The starting design was a 71-residue minibinder aimed at an adhesin from Photorhabdus. It rested against the target with one helix, a pair of strands and the nearby loops. All structures and outcomes described here came from computation, and none was measured.

Target sequence: MKYSSIAYTIICLMPFYATGAGKLKDVCDGKLIANTSISSINITSNQNGNGPAMNVLVEGKWYDTYLTPGITEGNGVYGLYDMSHNAYLNALEVNICVRLGNLRGIELIYRP

Starting design: GLDLDKDSNGTLVFKEGNLIIELILKDGTVDVTFKKLSKKVSDKFIKKKIEDVKDDFSDRPDITLNFKVEN

The two are predicted to dock like this:
């Protein structure tokens, strides 16, 4: 009885290729801005009477994301904040998805 | 930007906080209506979103934009 679990034999619970997801460009519901960076980031507690928001500056334009979950955004907006903040702090190259001045998605680019 | 075909008709509705942005495409014209869900939504926000819509369509000279605000 040398190994108490054969659980080292990996059970793939789910194929991850089924949605075609992977690259932000393939799932972006707006315009992709590729190979760019976040040059400034802020958070406001009540932006324009519309609730808390974060704002990112990319290539001279400010994009916003409202941090109160909507039906379509769910809790994903806090993930957008976390990734955007991390990208800014570490000066990472990113791809972003924007729509009508709104930041919809962010993809961190691998850096060796 | 937005995946709007000039030769097709359609309606897109987005909610950003307490602002609803409705885009109705017909015959190369997009009628953009801003609907406030709260009186706290500022005119400054609406003006910014007008510019944001114009920016999104800046590579589409084939599309005419009309703007309307509902209170």
């Amino acid at each position: 009885m040398k190994y108490s679990s054969i659980a080292y034999t990996i059970i793939c619970l789910m194929p991850f290729y089924a949605t075609g997801a992977g690259k932000l460009k393939d799932v972006c519901d707006g315009k992709l801005i590729a190979n760019t960076s976040i040059s400034s980031i802020n958070i406001t507690s009540n932006q324009n009477g519309n609730g808390p928001a974060m704002n990112v500056l990319v290539e001279g334009k400010w994009y916003d994301t409202y941090l109160t979950p909507g039906i379509t955004e769910g809790n994903g907006v806090y993930g957008l904040y976390d990734m955007s903040h991390n990208a800014y702090l570490n000066a990472l190259e990113v791809n972003i998805c924007v729509r009508l001045g709104n930041l919809r998605g962010i993809e961190l680019i691998y850096r060796p | 930007g937005l995946d709007l075909d000039k030769d097709s008709n359609g309606t897109l509705v987005f909610k950003e906080g307490n602002l609803i942005i409705e885009l109705i495409l017909k015959d190369g014209t997009v009628d953009v209506t801003f609907k406030k869900l709260s009186k706290k939504v500022s005119d400054k926000f609406i003006k910014k979103k007008i510019e944001d819509v114009k920016d999104d369509f800046s590579d589409r000279p084939d599309i005419t934009l009309n703007f309307k605000v509902e209170n």

The binder gathered around a target loop carrying Leu100, which was touched by Phe14 and Ile21 from the binder's strands and by Asp52, Val53 and Asp56 from its helix. The helix also made salt bridges, from Lys49 to the target's Asp64 and from Asp52 and Asp55 to the target's Lys61. To one side, the binder's Leu2 and Phe14 lay against Arg99. To the other, its Phe45 and several backbone hydrogen bonds met the target loop holding Asn48 and Asn50. Each mutant was made from the best design so far, the working design, and compared with it.

E16D+K40F was strongly disfavored by the calculation, which could no longer place the binder reliably. The binder's Glu16 had hydrogen-bonded through its backbone to the target's Asn50 and packed on Asn102, close to the like-charged Asp64. Its Lys40 had only grazed the target's Asn48 and Gly49. A shorter acid in the strand or an aromatic ring in the loop might have been responsible, but the two could not be separated.

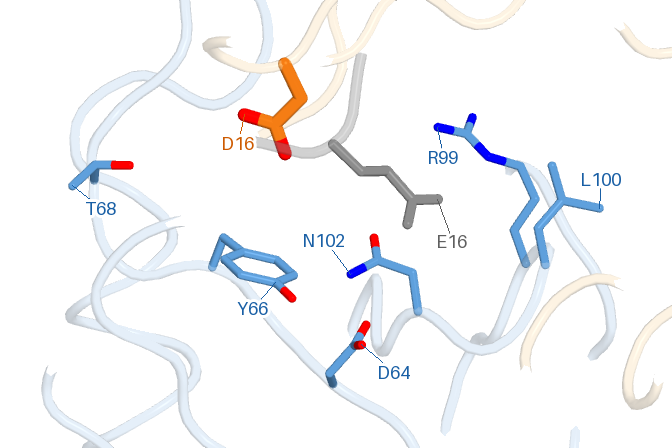
E16D laid onto the earlier pose near the target's Asp64, Tyr66 and Asn102, with the old side chain gray, the new one orange and target residues blue. Each close-up shows one of several predicted models, with close polar atoms joined by dashes; the text counts only contacts that most of the models share.

The calculation also heavily disfavored L2M+D56P and found no dependable binding mode for it. The binder's Leu2 had leaned on the target's Arg99, while Asp56 had packed on Leu100 and hydrogen-bonded to its backbone. Proline cannot make that side-chain bond and tends to distort helices, which made it the likelier suspect, though the methionine was not tested alone.

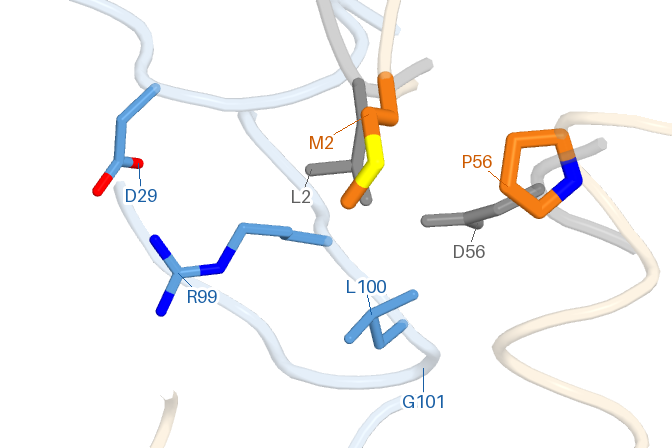
L2M and D56P laid onto the earlier pose, with the target's Asp29, Arg99, Leu100 and Gly101.

E16L was disfavored by a wide margin, again without a settled placement. Leucine removed the negative charge near the target's Asp64 and could in principle have kept the backbone bond to Asn50. Any relief from repulsion was evidently not enough, perhaps because glutamate's long, polar side chain suited the surface around Asn102.

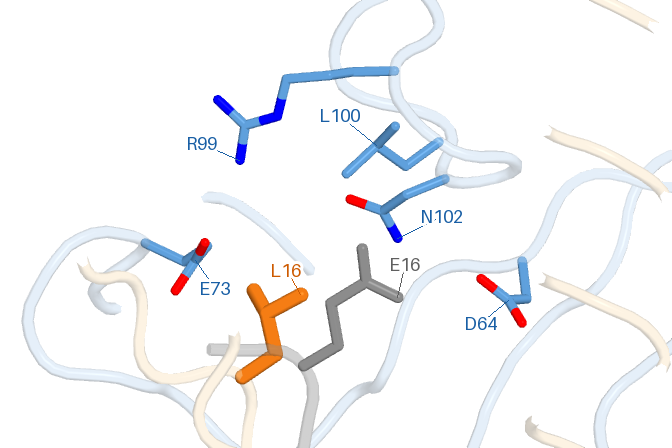
E16L laid onto the earlier pose, near the target's Asp64, Glu73 and Asn102.

V13T+K68S was favored and became the working design. Both positions lay in binder strands, and neither made steady contact with the target before or after. A backbone hydrogen bond appeared elsewhere, between the binder's Gly1 and the target's Gly30, but the contacts offered no direct explanation for the gain, and neither substitution could be credited alone.

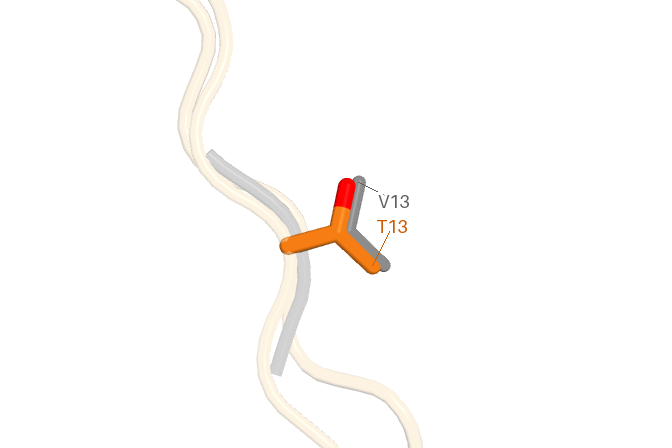
V13T, with no target residue close enough to be drawn.

The calculation disfavored D52N. On the binder's helix, asparagine still packed against the target's Leu100 and Gly101, but the salt bridge to Lys61 was gone, as was the distant Gly1 bond. Since asparagine is nearly the same shape as aspartate, the missing charge was the probable cause.

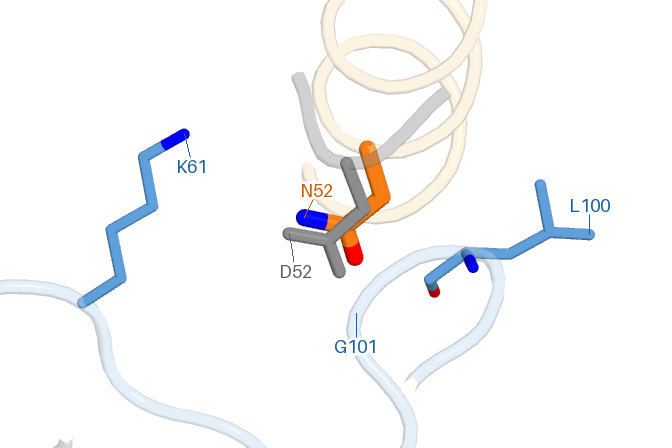
D52N beside the target's Lys61, Leu100 and Gly101.

F57Q was disfavored as well. Phe57, also on the helix, had no steady target contact, and glutamine only brushed the target's Lys31. The effects showed up elsewhere: the binder's Leu19 gained a backbone bond to Asn50 and Leu23 packed on Leu100, while Leu2 and Phe14 came off Arg99 and the Gly1 bond was lost. The ring may have helped hold the binder's own structure in register.

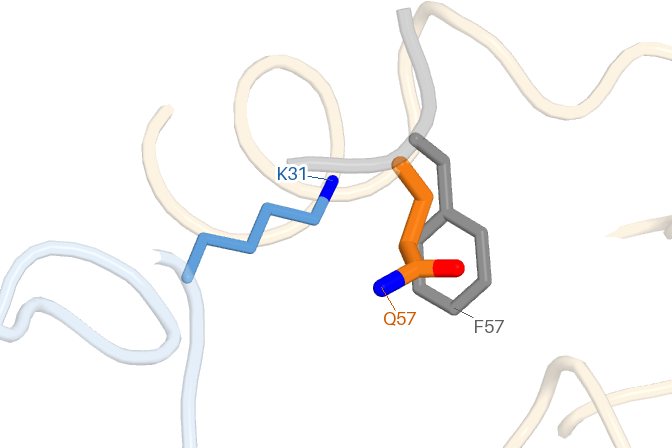
F57Q and the target's Lys31.

D59N left the calculation essentially indifferent, and the working design stayed as it was. This binder loop position made no steady target contact as either acid or amide. The Gly1 bond disappeared here too, suggesting that it counted for little.

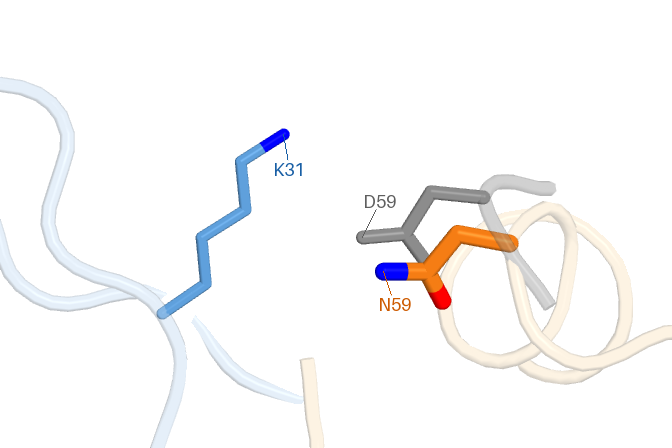
D59N and the target's Lys31.

D56L was sharply disfavored, with no trustworthy placement of the binder. A leucine beside the target's Leu100 might seem a natural match, but it cannot form the hydrogen bond that the binder's Asp56 made to that residue's backbone. Proline lacked the same ability, so both results pointed to a need for a polar partner here.

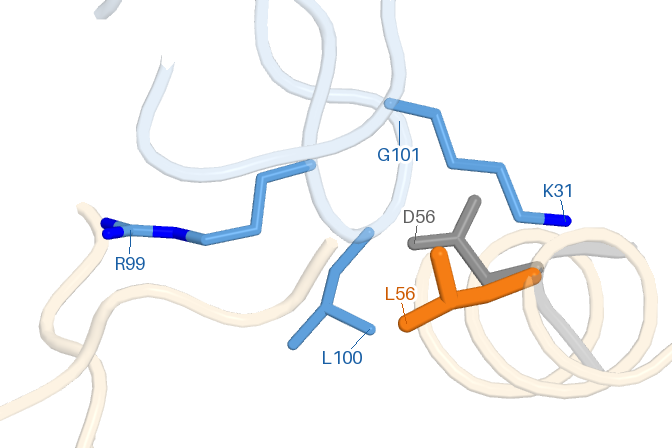
D56L laid onto the earlier pose, with the target's Lys31, Arg99, Leu100 and Gly101.

The calculation strongly disfavored K49N and could not settle on how it bound. The binder's Lys49 had done two jobs, pairing with the target's Asp64 and donating a hydrogen bond to the backbone of Leu100. Asparagine is neutral and much shorter, so it presumably could not link the two.

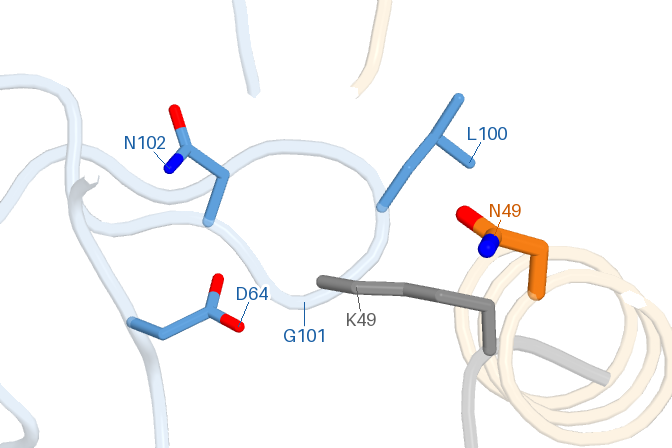
K49N among the target's Asp64, Leu100, Gly101 and Asn102.

F14G was heavily disfavored, and the binder shifted on the target. Phe14 had covered the target's Arg99 and Leu100, whereas glycine made no steady contact. The binder's Leu2 traded its packing on Arg99 for backbone bonds to Arg99, Asn102 and Arg104, while Glu16 left Asn102 and the Gly1 bond vanished. Removing the side chain probably left a gap, and glycine's flexibility may also have loosened the strand.

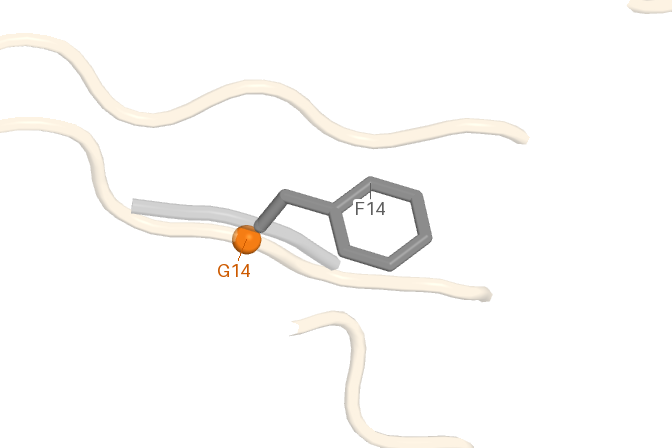
F14G, with the old binder laid onto the new pose and no target residue close enough to be drawn.

F45L was favored by the calculation and joined V13T+K68S in the working design. Leucine packed on the same target residues as phenylalanine had, namely Asn48, Asn50 and Tyr66, and the Gly1 bond was again dispensable. The unchanged partners did not explain the gain, although a smaller side chain that suits helices may have fitted more comfortably.

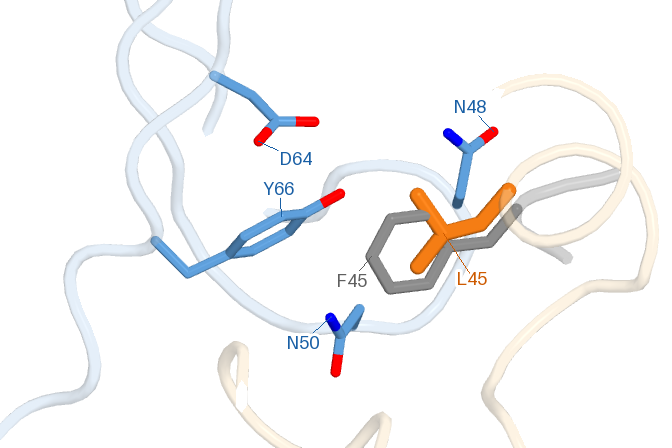
F45L with the target's Asn48, Asn50, Asp64 and Tyr66.

G1S was neither favored nor disfavored, and was not kept. At the binder's N-terminus, glycine had skimmed the target's Gly30 and Lys31, and serine skimmed only Lys31. So light a contact seemed to leave little to gain or lose.

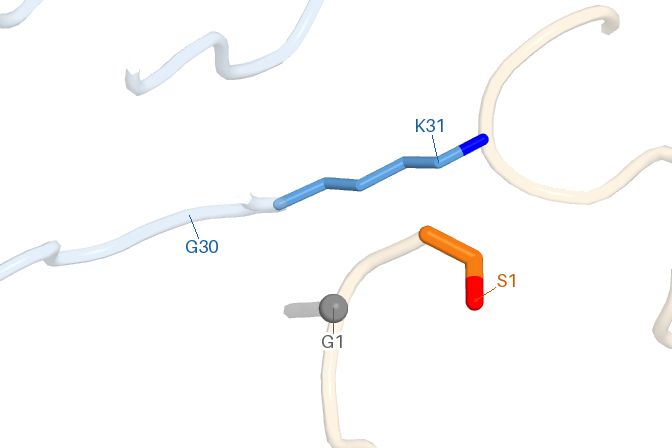
G1S near the target's Gly30 and Lys31.

E16P+L23I was disfavored by a large margin and yielded no reliable complex. The binder's Leu23 had made only glancing contact with the target's Leu100. Proline at position 16 removed the glutamate that packed on Asn102 along with the backbone NH, which could have disrupted the strand or its bond to Asn50. That fitted the earlier trouble with replacing Glu16, although the isoleucine may have contributed.

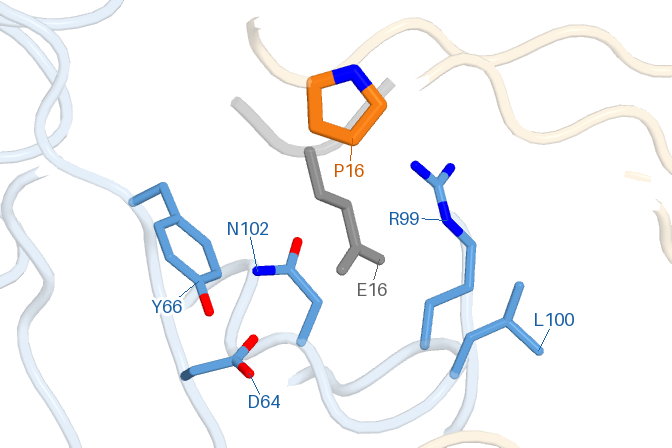
E16P laid onto the earlier pose, near the target's Asp64, Tyr66 and Asn102.

G1E made no appreciable difference to the calculation and was set aside. Glutamate lightly touched the target's Cys28 and Gly30 in place of Gly30 and Lys31, without forming a salt bridge. As with serine, the binder's tip appeared tolerant.

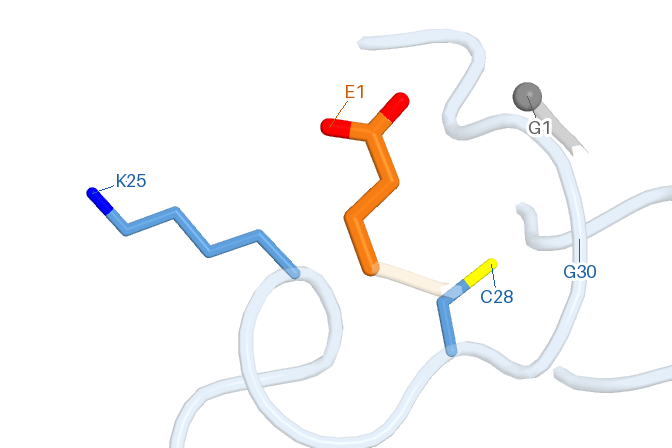
G1E, with the old binder laid onto the new pose, near the target's Lys25, Cys28 and Gly30.

The calculation strongly favored F14Q, which entered the working design. Glutamine kept phenylalanine's packing on the target's Arg99 and Leu100 and added hydrogen bonds to both the backbone and the side chain of Arg99. Around it, the binder's Leu12 packed on Arg99, Leu23 packed on Leu100, and Lys49 gained a bond to the backbone of Gly101. Read alongside F14G, this suggested that the position needed a side chain to fill the space and did better with one that also satisfied the target's polar groups.

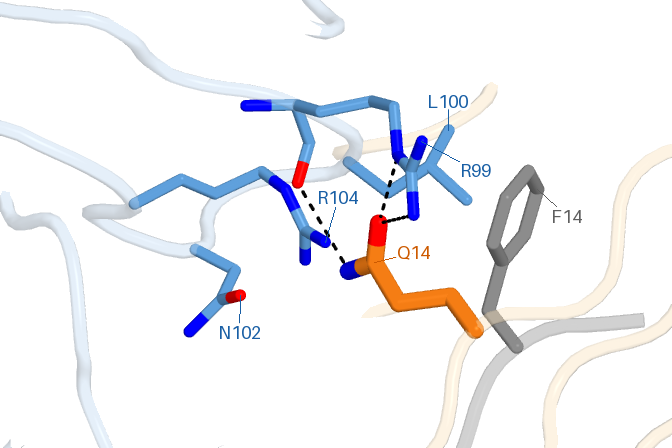
F14Q with the target's Arg99, Leu100, Asn102 and Arg104.

D52E was disfavored despite keeping the negative charge. Glutamate still touched the target's Gly101 but lost the Lys61 salt bridge and the packing on Leu100. The binder's Lys48 swapped a bond to the backbone of Trp62 for a salt bridge with Asp64, Glu16 met Tyr66, and Ser42 added a bond to the backbone of Asn48. Meanwhile Leu45 left Tyr66 and Lys49 lost its Gly101 bond. Together with D52N, this implied that both the charge and the short reach of aspartate mattered.

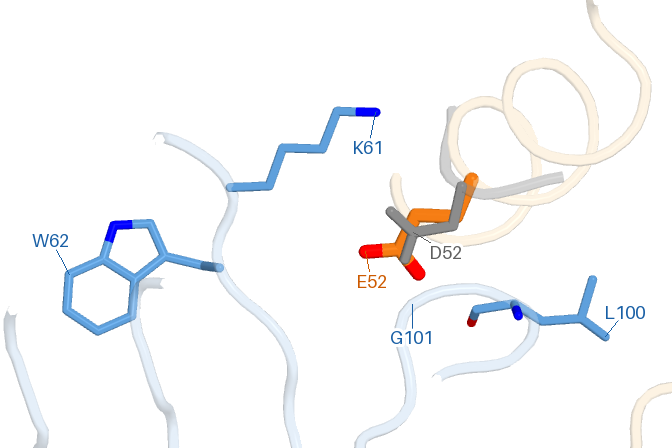
D52E with the target's Lys61, Trp62, Leu100 and Gly101.

The best design overall carried V13T+F14Q+F45L+K68S. The calculation strongly favored it over the start and was confident in its predicted interface.

Final design: GLDLDKDSNGTLTQKEGNLIIELILKDGTVDVTFKKLSKKVSDKLIKKKIEDVKDDFSDRPDITLNFSVEN

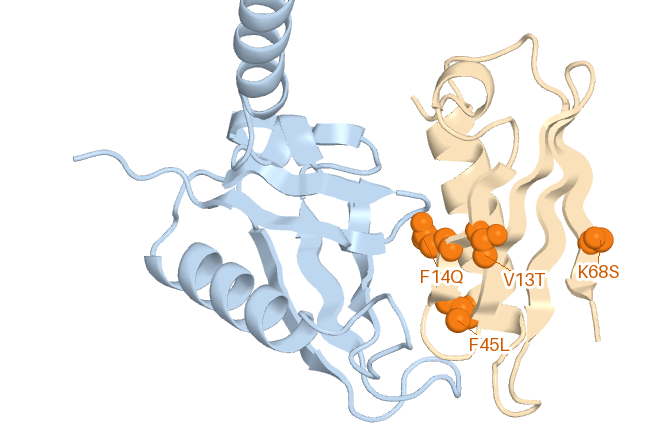
The whole final complex, with the target pale blue, the binder pale orange and the side chains that differ from the start as orange spheres.

For this target, the predictions favored a binder that packed around Arg99 and Leu100 while also hydrogen-bonding to the backbone there. On the binder's helix, that meant a long, positive Lys49 reaching the target's Asp64 and the backbone of Leu100 and Gly101, a short, negative Asp52 facing Lys61, and a hydrogen-bonding Asp56 beside Leu100. Leucine was preferred to phenylalanine at position 45, against the target's Asn48, Asn50 and Tyr66. On the binder's first strand, the predictions favored glutamine at 14 to both cover and bond to Arg99, and glutamate at 16 despite the nearby Asp64.

They argued against emptying position 14, putting leucine at 16 or 56, shortening and neutralizing Lys49, changing the charge or length of Asp52, and making Phe57 polar. Proline in the contacting strand or helix also looked risky, though it was only tried alongside other substitutions. The changes tried at binder positions 1 and 59 made little predicted difference.